Antibody variants against Protein C10 from Ixodoidea

Target sequence: MSASICFKENFNSEKAKGALEDILAAFEHPENYARVQNAKDVAGNDMLKHMQVVFPLLTQIKMEVIENYGFTPDGEGVLQFAQLIRQLEREHPDVARLNAELRAQFIPPMVPPSLPDH

Starting antibody Fv (each chain numbered sequentially, with H: for heavy, L: for light and no prefix for the target): VH: QVQLVESGGGVVRPGRSLRLSCAASGFTFSGYDMNWVRQAPGKGLEWVAYIDHILGNKYYRDSVKGRFTISRDDSKNTLYLQMNSLRTEDTAVYYCARDDEIDDEEDGEIPVLLVWGLGTTVTVSS VL: DIVMTQSPLSLSVTPGEPASISCRSSQSINPFNPDSSLDWYLQKPGHSPQLLIYLISKRFSGVPDRFSGSGSGTEYTLKISRVEAEDVGVYYCMQRFLVFVTFGQGTKLEIK

The two are predicted to dock like this:
Amino acid sequence: MSASICFKENFNSEKAKGALEDILAAFEHPENYARVQNAKDVAGNDMLKHMQVVFPLLTQIKMEVIENYGFTPDGEGVLQFAQLIRQLEREHPDVARLNAELRAQFIPPMVPPSLPDH
Amino acid sequence: QVQLVESGGGVVRPGRSLRLSCAASGFTFSGYDMNWVRQAPGKGLEWVAYIDHILGNKYYRDSVKGRFTISRDDSKNTLYLQMNSLRTEDTAVYYCARDDEIDDEEDGEIPVLLVWGLGTTVTVSS
Amino acid sequence: DIVMTQSPLSLSVTPGEPASISCRSSQSINPFNPDSSLDWYLQKPGHSPQLLIYLISKRFSGVPDRFSGSGSGTEYTLKISRVEAEDVGVYYCMQRFLVFVTFGQGTKLEIK
């Protein structure tokens, strides 16, 4: 039974905000934190290493979270989620900001983090 | 109506700096991510830098990291590229390009580079 | 780094004849990854690039149906079923991954 047809009609900006906040929080959750930080440390500012190590891990965590919102936990579910978020961004600045924060988690930093900027 | 116009190109010696500008009109500039793309004489297109419109995060191709800075001033509808420590291999026509989305019924919002400027020429020579 | 390799780099075609341009990527395109895509652009002489094909095979609005794209994995093809004089220019494949974009070297199409 596919829930995707049902929630697509009912997926609104408040559910989108909740889902995005849950994904961001999942990256910081104790069960994921060490793995996420290790992946980012291994990848540094290297784009290819991010594609190989960071992206698959963060996508897996994202899949587990969006399943709670009725998306299938696979590539099609991630794609459907992304398209609904993009549709909401133009009229909902809080959704757009949260999605920008999420995208930043996937993208390598400009330089390897080595010292605090203080 | 929608228009991007680059300026600030010129001829400079290696090691010098230039600042490029891209003036936007006919659309809400603050609502779009922006790119710089360059094309060396007789060569192909090469992406240079990207800036998002929400957080202002900046991303660069490896060969320009640390030398170039992309920035934007939404109050002036203008995108900038500060190019420091210029090298002969930076010689190119520089385009700004708006990061657009196509509303595809099957696949949703698809990012593409639809709106380009006409370019401004940078020549770095001894 | 991701590398996009186009073949041929130059193509001379009699009007009305077909043309085929290939593009090989060092990084496979996953059609279920919202941050990964492959597009085709045409840069006519003296002009900025213009979009022809997005997501491998989808024609952009206003692009004639004589243009078609196909491919999967690391190999992609742009076909023009019947070349016209207005098709002259340089064709680029382009891969996007997140915010990062890589163009092929370009294929110059000329009329015989």

All structures and outcomes here come from computational predictions assessed at the binding interface, not from measurements.

Q: What does L:Phe97Val do to the starting design?

A: Predicted binding is essentially unchanged. The phenylalanine in CDR-L3 lies against target Met51 and Phe55, and valine keeps both while also reaching Met47. Elsewhere, L:Phe32 loses touch with Glu76. This nonpolar patch seems to accept a smaller hydrophobic side chain in place of the ring. The starting design is retained.

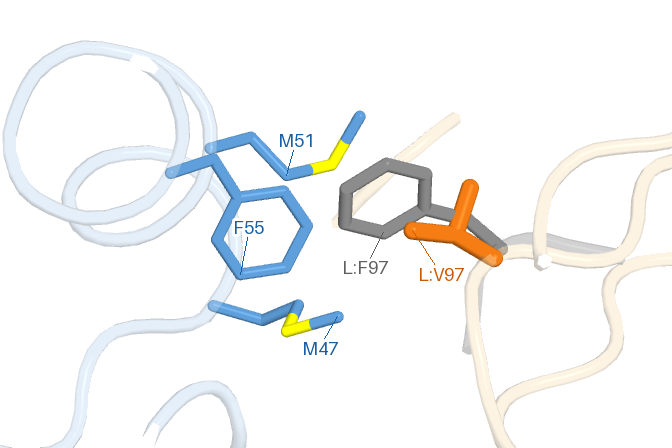
L:Phe97Val, with the old side chain in gray, the new one in orange, and target Met47, Met51 and Phe55 in blue. The close-ups each come from a single predicted structure, whose polar contacts are dashed; the description keeps to bonds found in a majority of the models.

Q: How does H:Ile54Pro/H:Pro111Asp fare?

A: It comes out far behind in the prediction and is dropped. H:Ile54 in CDR-H2 rests on a target helix at Ala96, Arg97 and Ala100, while H:Pro111 in CDR-H3 only grazes Arg86. The variant cannot be placed reliably on the target, so its contacts are unknown. Adding one proline and removing another could reshape either loop, and the two effects cannot be separated.

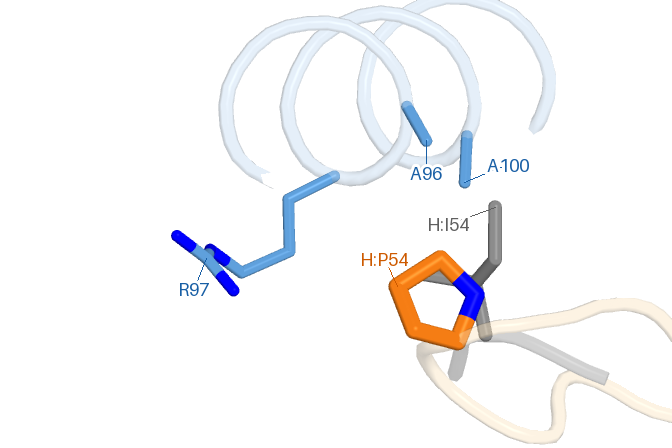
H:Ile54Pro beside target Ala96, Arg97 and Ala100.

Q: What happens with H:Ile54Val/H:Glu109Leu?

A: Predicted affinity increases. Valine preserves the contacts with Ala96, Arg97 and Ala100. In CDR-H3, the glutamate leans only on Arg86, whereas leucine extends across Arg86, Gln87 and Arg90 and adds a backbone hydrogen bond to Arg86. H:Lys65 also meets Met110.

Arginine and glutamine have carbon stems that a leucine can cover, which may explain the gain, although neither edit is tested alone. This variant becomes the best design so far.

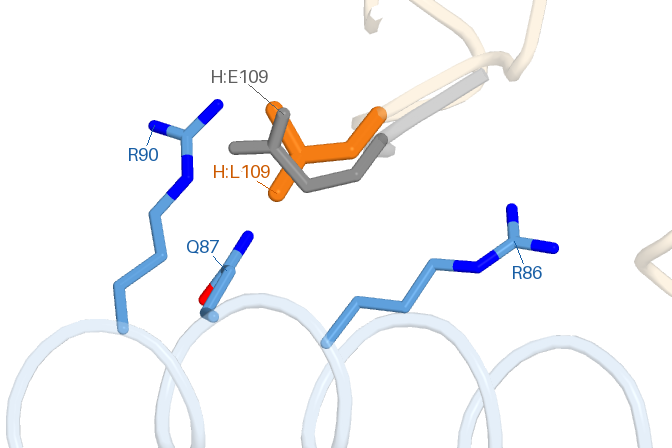
H:Glu109Leu with target Arg86, Gln87 and Arg90.

Q: How does that design respond to H:Leu55His?

A: Predicted binding is greatly reduced, so leucine stays. This CDR-H2 residue sits against target Ala100 and Glu101, and with histidine no dependable arrangement of the complex emerges. A flat, polar ring may be a poor substitute for an aliphatic side chain on this helix face.

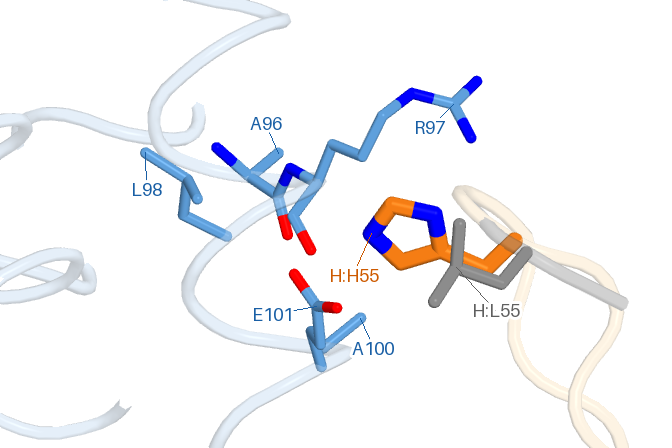
H:Leu55His laid onto the earlier design's pose, with target Ala96, Arg97, Leu98, Ala100 and Glu101.

Q: What comes of H:Asp107Thr/H:Gly108Ala?

A: Predicted affinity is lower, and the pair is set aside. Threonine keeps the aspartate's backbone hydrogen bond to target Gln83, and alanine presses against Gln83 where glycine hardly reaches it. These contacts do not explain the decline. Losing a negative charge or glycine's flexibility in CDR-H3 might be responsible.

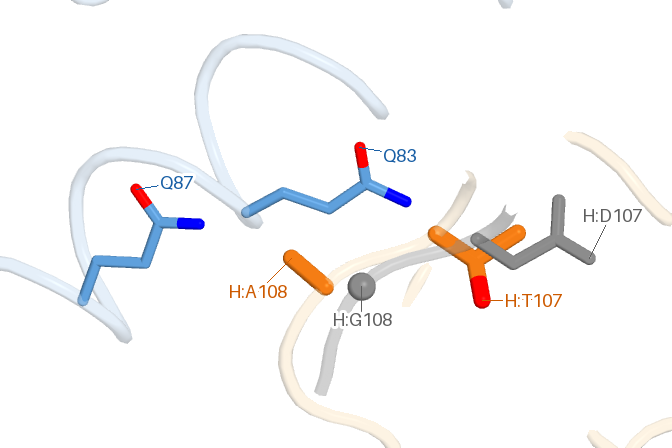
H:Asp107Thr/H:Gly108Ala near target Gln83 and Gln87.

Q: What is the effect of L:Ile29Val?

A: The edit is predicted to be helpful, and it joins the best design so far. Neither residue at this CDR-L1 position makes a lasting contact with the target, and the only contact change is that H:Lys65 leaves Met110. The contacts therefore offer no explanation, though a smaller side chain might let the loop settle differently.

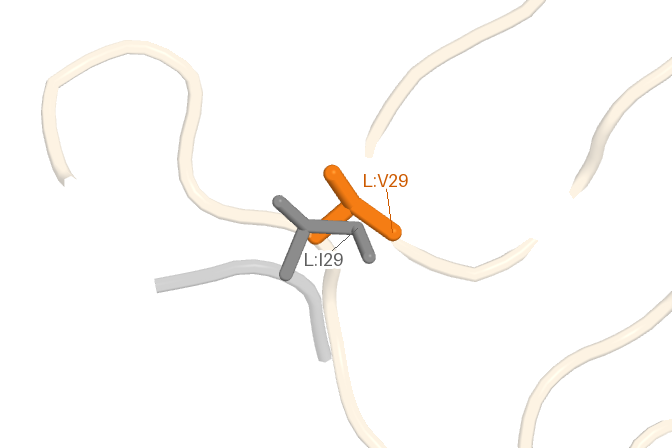
L:Ile29Val, with no target residue close enough to draw.

Q: And L:Val101Thr?

A: It is predicted to be harmless, with no clear gain, and is not carried forward. Neither valine nor threonine at this CDR-L3 position steadily engages the target, which probably explains why swapping a methyl group for a hydroxyl matters so little.

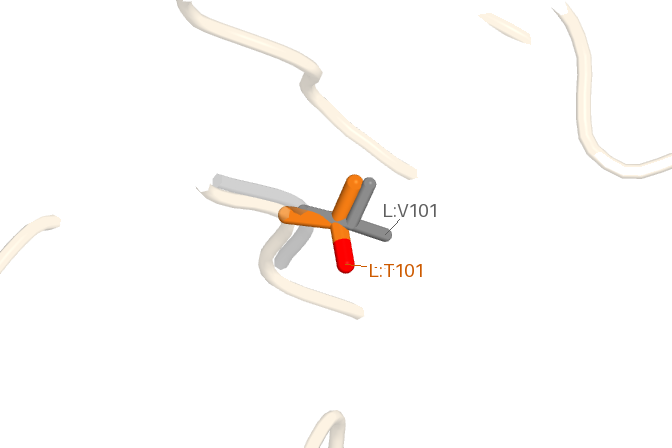
L:Val101Thr, with no target residue within drawing range.

Q: Where does L:Pro34Ala leave the design?

A: Predicted affinity decreases sharply. The CDR-L1 proline fits against target Val78, Leu79 and Ala82, and alanine loses Ala82. A backbone hydrogen bond to Gln83 also passes from H:Leu109 to H:Asp107. The proline ring plausibly both covers this hydrophobic helix surface and holds the loop in shape, and it is kept.

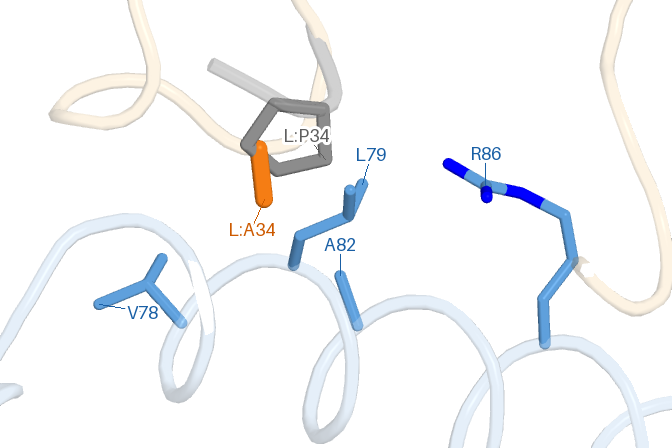
L:Pro34Ala with target Val78, Leu79, Ala82 and Arg86.

Q: How does H:Asp107Thr/H:Leu109Tyr compare with the best design so far?

A: Its predicted affinity is much lower, and neither edit is adopted. Tyrosine still covers Arg86, Gln87 and Arg90, but the backbone hydrogen bonds from position 109 to Gln83 and Arg86 disappear. Threonine makes a backbone hydrogen bond to Gln83, which the aspartate only brushes in this comparison. The bulky ring may displace the CDR-H3 backbone, but H:Asp107Thr has now appeared in two losing variants and could share the blame.

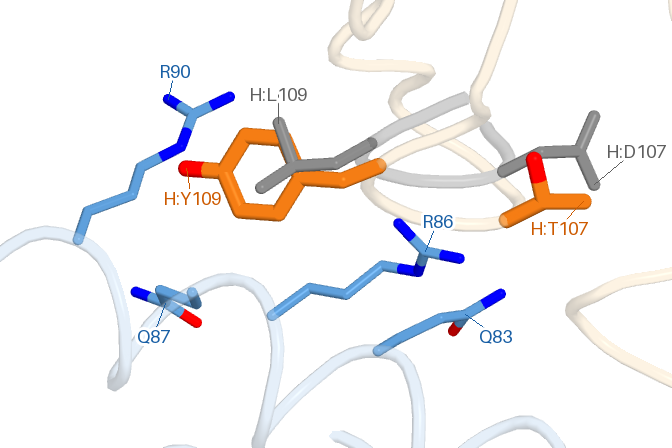
H:Asp107Thr/H:Leu109Tyr with target Gln83, Arg86, Gln87 and Arg90.

Q: What about H:Leu55Ile?

A: The two designs come out about level in the prediction, so leucine remains. Isoleucine holds on to target Ala100 and trades Glu101 for Arg97. Set beside the histidine result, this suggests that a medium-sized aliphatic group at Ala100 matters more than which neighbor it touches.

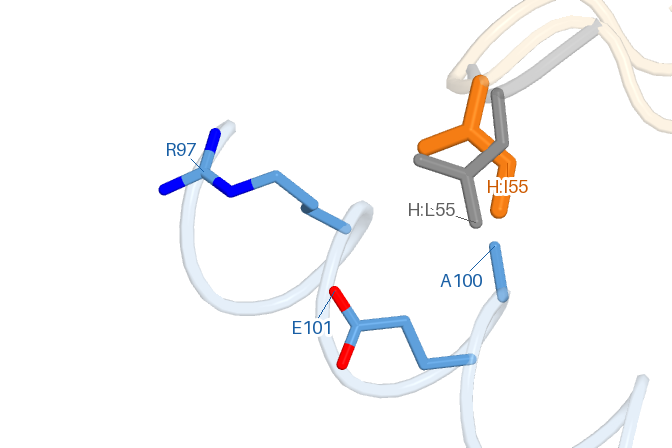
H:Leu55Ile beside target Arg97, Ala100 and Glu101.

Q: What follows from L:Asn33Asp?

A: Predicted binding is improved, and the edit is carried forward. Aspartate lies against target Phe55 just as asparagine does, and the new contacts appear elsewhere in CDR-L1. L:Phe32 now reaches Phe55, and L:Asp35 forms a salt bridge with Arg103. Adding a charge with little change in shape seems to work indirectly, perhaps by adjusting how the loop presents these neighbors.

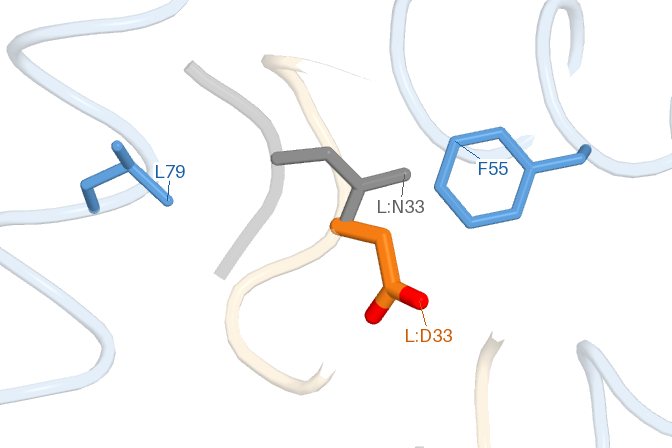
L:Asn33Asp with target Phe55 and Leu79.

Q: At the same position, what does L:Asp33Phe do?

A: It comes out behind in the prediction, so aspartate stays. The new ring touches target Phe55, but L:Asn30 and L:Phe32 both lose that residue, and L:Gln27 loses Leu48. A new salt bridge from H:Glu101 to Arg86 apparently does not compensate. One large side chain may be crowding out the rest of the loop.

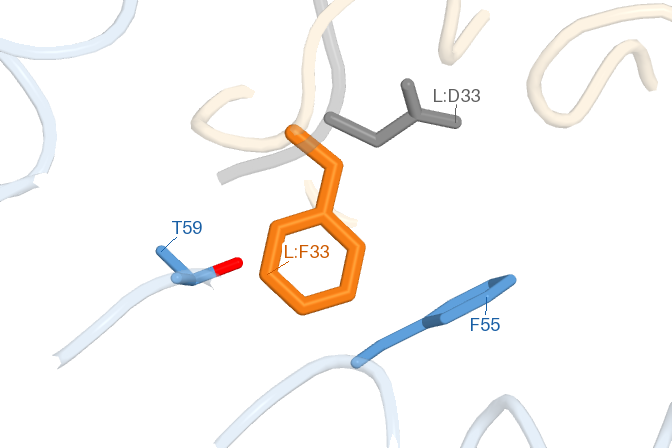
L:Asp33Phe with target Phe55 and Thr59.

Q: How does H:Val54Trp/L:Phe32Met turn out?

A: The pair is predicted to be very harmful and is discarded. Tryptophan keeps the valine's contacts and adds target Pro93. L:Phe32 spans Phe55, Thr59, Met63, Asp74 and Gly75, whereas methionine reaches only Gly75 and Glu76.

Other contacts shift too. H:Asp103 replaces H:Glu101 in the salt bridge to Arg90, and H:Leu109 loses Gln87 and its backbone hydrogen bond to Gln83. New hydrogen bonds link H:Asp107 to Gln83 and H:Lys65 to the Asn45 backbone. Lost aromatic packing, added bulk in CDR-H2, or both could account for the result.

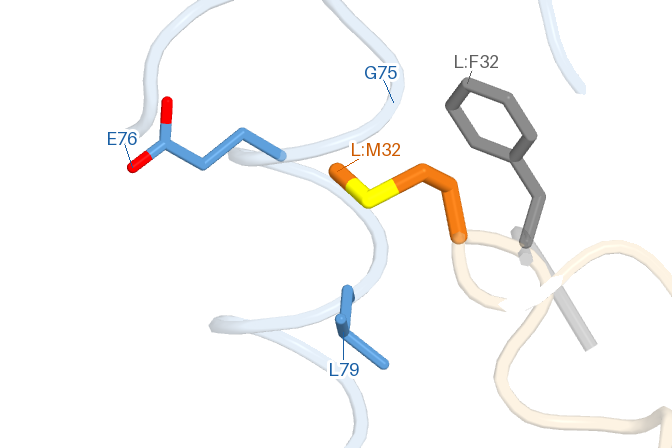
L:Phe32Met, with the old binder laid onto the new pose, near target Gly75, Glu76 and Leu79.

Q: What happens with L:Asn30Pro?

A: Predicted affinity stays about the same, and the edit is not kept. Proline retains the asparagine's contact with target Phe55 and adds Met51, while L:Phe32 loses Phe55 and Asp74. The gain and losses within CDR-L1 may roughly cancel.

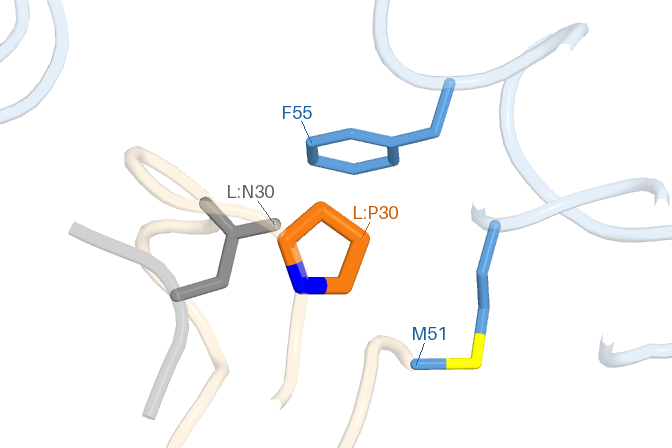
L:Asn30Pro beside target Met51 and Phe55.

Q: How does H:Leu55Trp fare?

A: Predicted affinity decreases greatly, and leucine is again retained. Leucine nestles against target Ala100 and Glu101, but the tryptophan variant yields no trustworthy binding geometry. With isoleucine tolerated and both histidine and tryptophan disfavored, the site appears to suit aliphatic chains and to accommodate rings poorly.

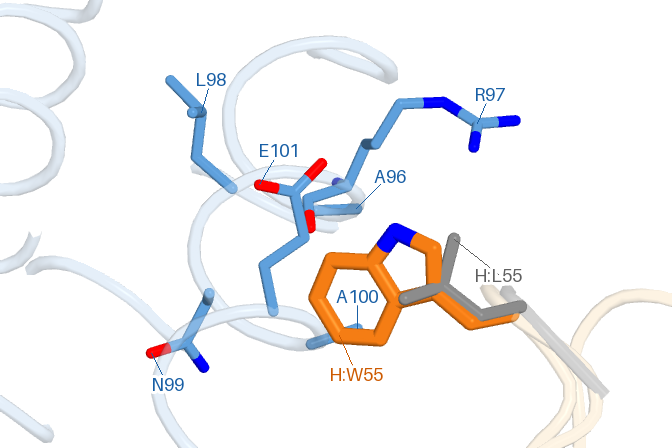
H:Leu55Trp laid onto the earlier design's pose, with target residues Ala96 through Glu101.

Q: What is the effect of L:Asp35Glu?

A: Predicted binding is strongly reduced, so aspartate remains. It forms salt bridges with target Arg86 and Arg103, whereas glutamate merely skims Arg103. L:Asn30 loses Phe55 and L:Phe32 loses Phe55 and Thr59, although H:Glu101 gains a salt bridge to Arg86. Since the charge is the same, the extra methylene probably misplaces the carboxylate and disturbs CDR-L1.

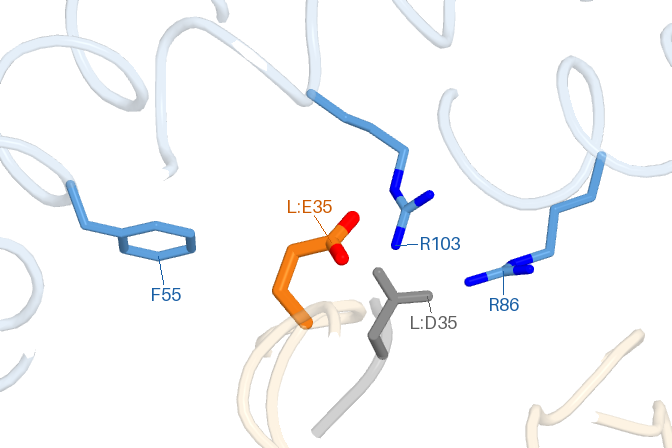
L:Asp35Glu with target Phe55, Arg86 and Arg103.

Q: Which design is best overall?

A: The one carrying H:Ile54Val/H:Glu109Leu/L:Ile29Val/L:Asn33Asp, which comes out far ahead of the start in the prediction and has a confidently modelled interface.

Its sequence: VH: QVQLVESGGGVVRPGRSLRLSCAASGFTFSGYDMNWVRQAPGKGLEWVAYIDHVLGNKYYRDSVKGRFTISRDDSKNTLYLQMNSLRTEDTAVYYCARDDEIDDEEDGLIPVLLVWGLGTTVTVSS VL: DIVMTQSPLSLSVTPGEPASISCRSSQSVNPFDPDSSLDWYLQKPGHSPQLLIYLISKRFSGVPDRFSGSGSGTEYTLKISRVEAEDVGVYYCMQRFLVFVTFGQGTKLEIK

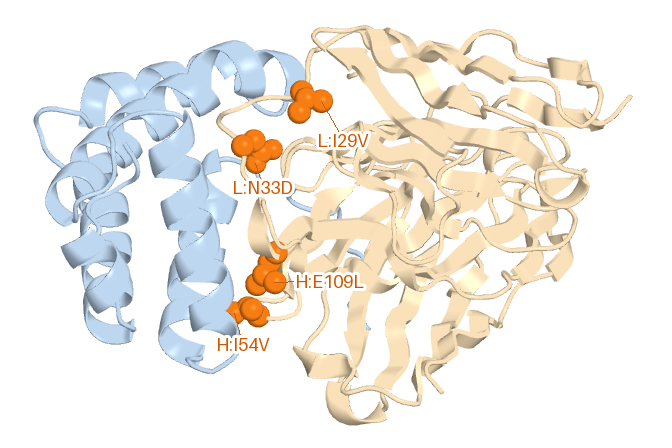
The whole final complex, with the target in pale blue, the binder in pale orange and the side chains that differ from the start as orange spheres.

Q: What does this target want from a binder?

A: The predictions favor hydrophobic coverage of target Met47, Met51, Phe55, Phe106 and Ile107, supplied largely by L:Ile2 and the stretch from L:Phe97 to L:Phe100, with valine also acceptable at L:97. In CDR-L1 they favor proline at L:34 against Leu79 and Ala82, and short acidic side chains at L:33 and L:35, the latter pairing with Arg86 and Arg103. The best design also keeps the broad aromatic contact of L:Phe32 and has valine at L:29, out of direct contact.

On the heavy chain, they favor leucine or isoleucine at H:55 against Ala100. Valine at H:54 and leucine at H:109 are supported as a pair, with H:109 lying along Arg86, Gln87 and Arg90 while H:Glu101 supplies a salt bridge to Arg90.

The predictions argue against rings at H:55 or L:33, alanine at L:34 and a longer acid at L:35. Proline or tryptophan at H:54, threonine at H:107, alanine at H:108, tyrosine at H:109, aspartate at H:111 and methionine at L:32 also deserve caution, though each appears only alongside another edit.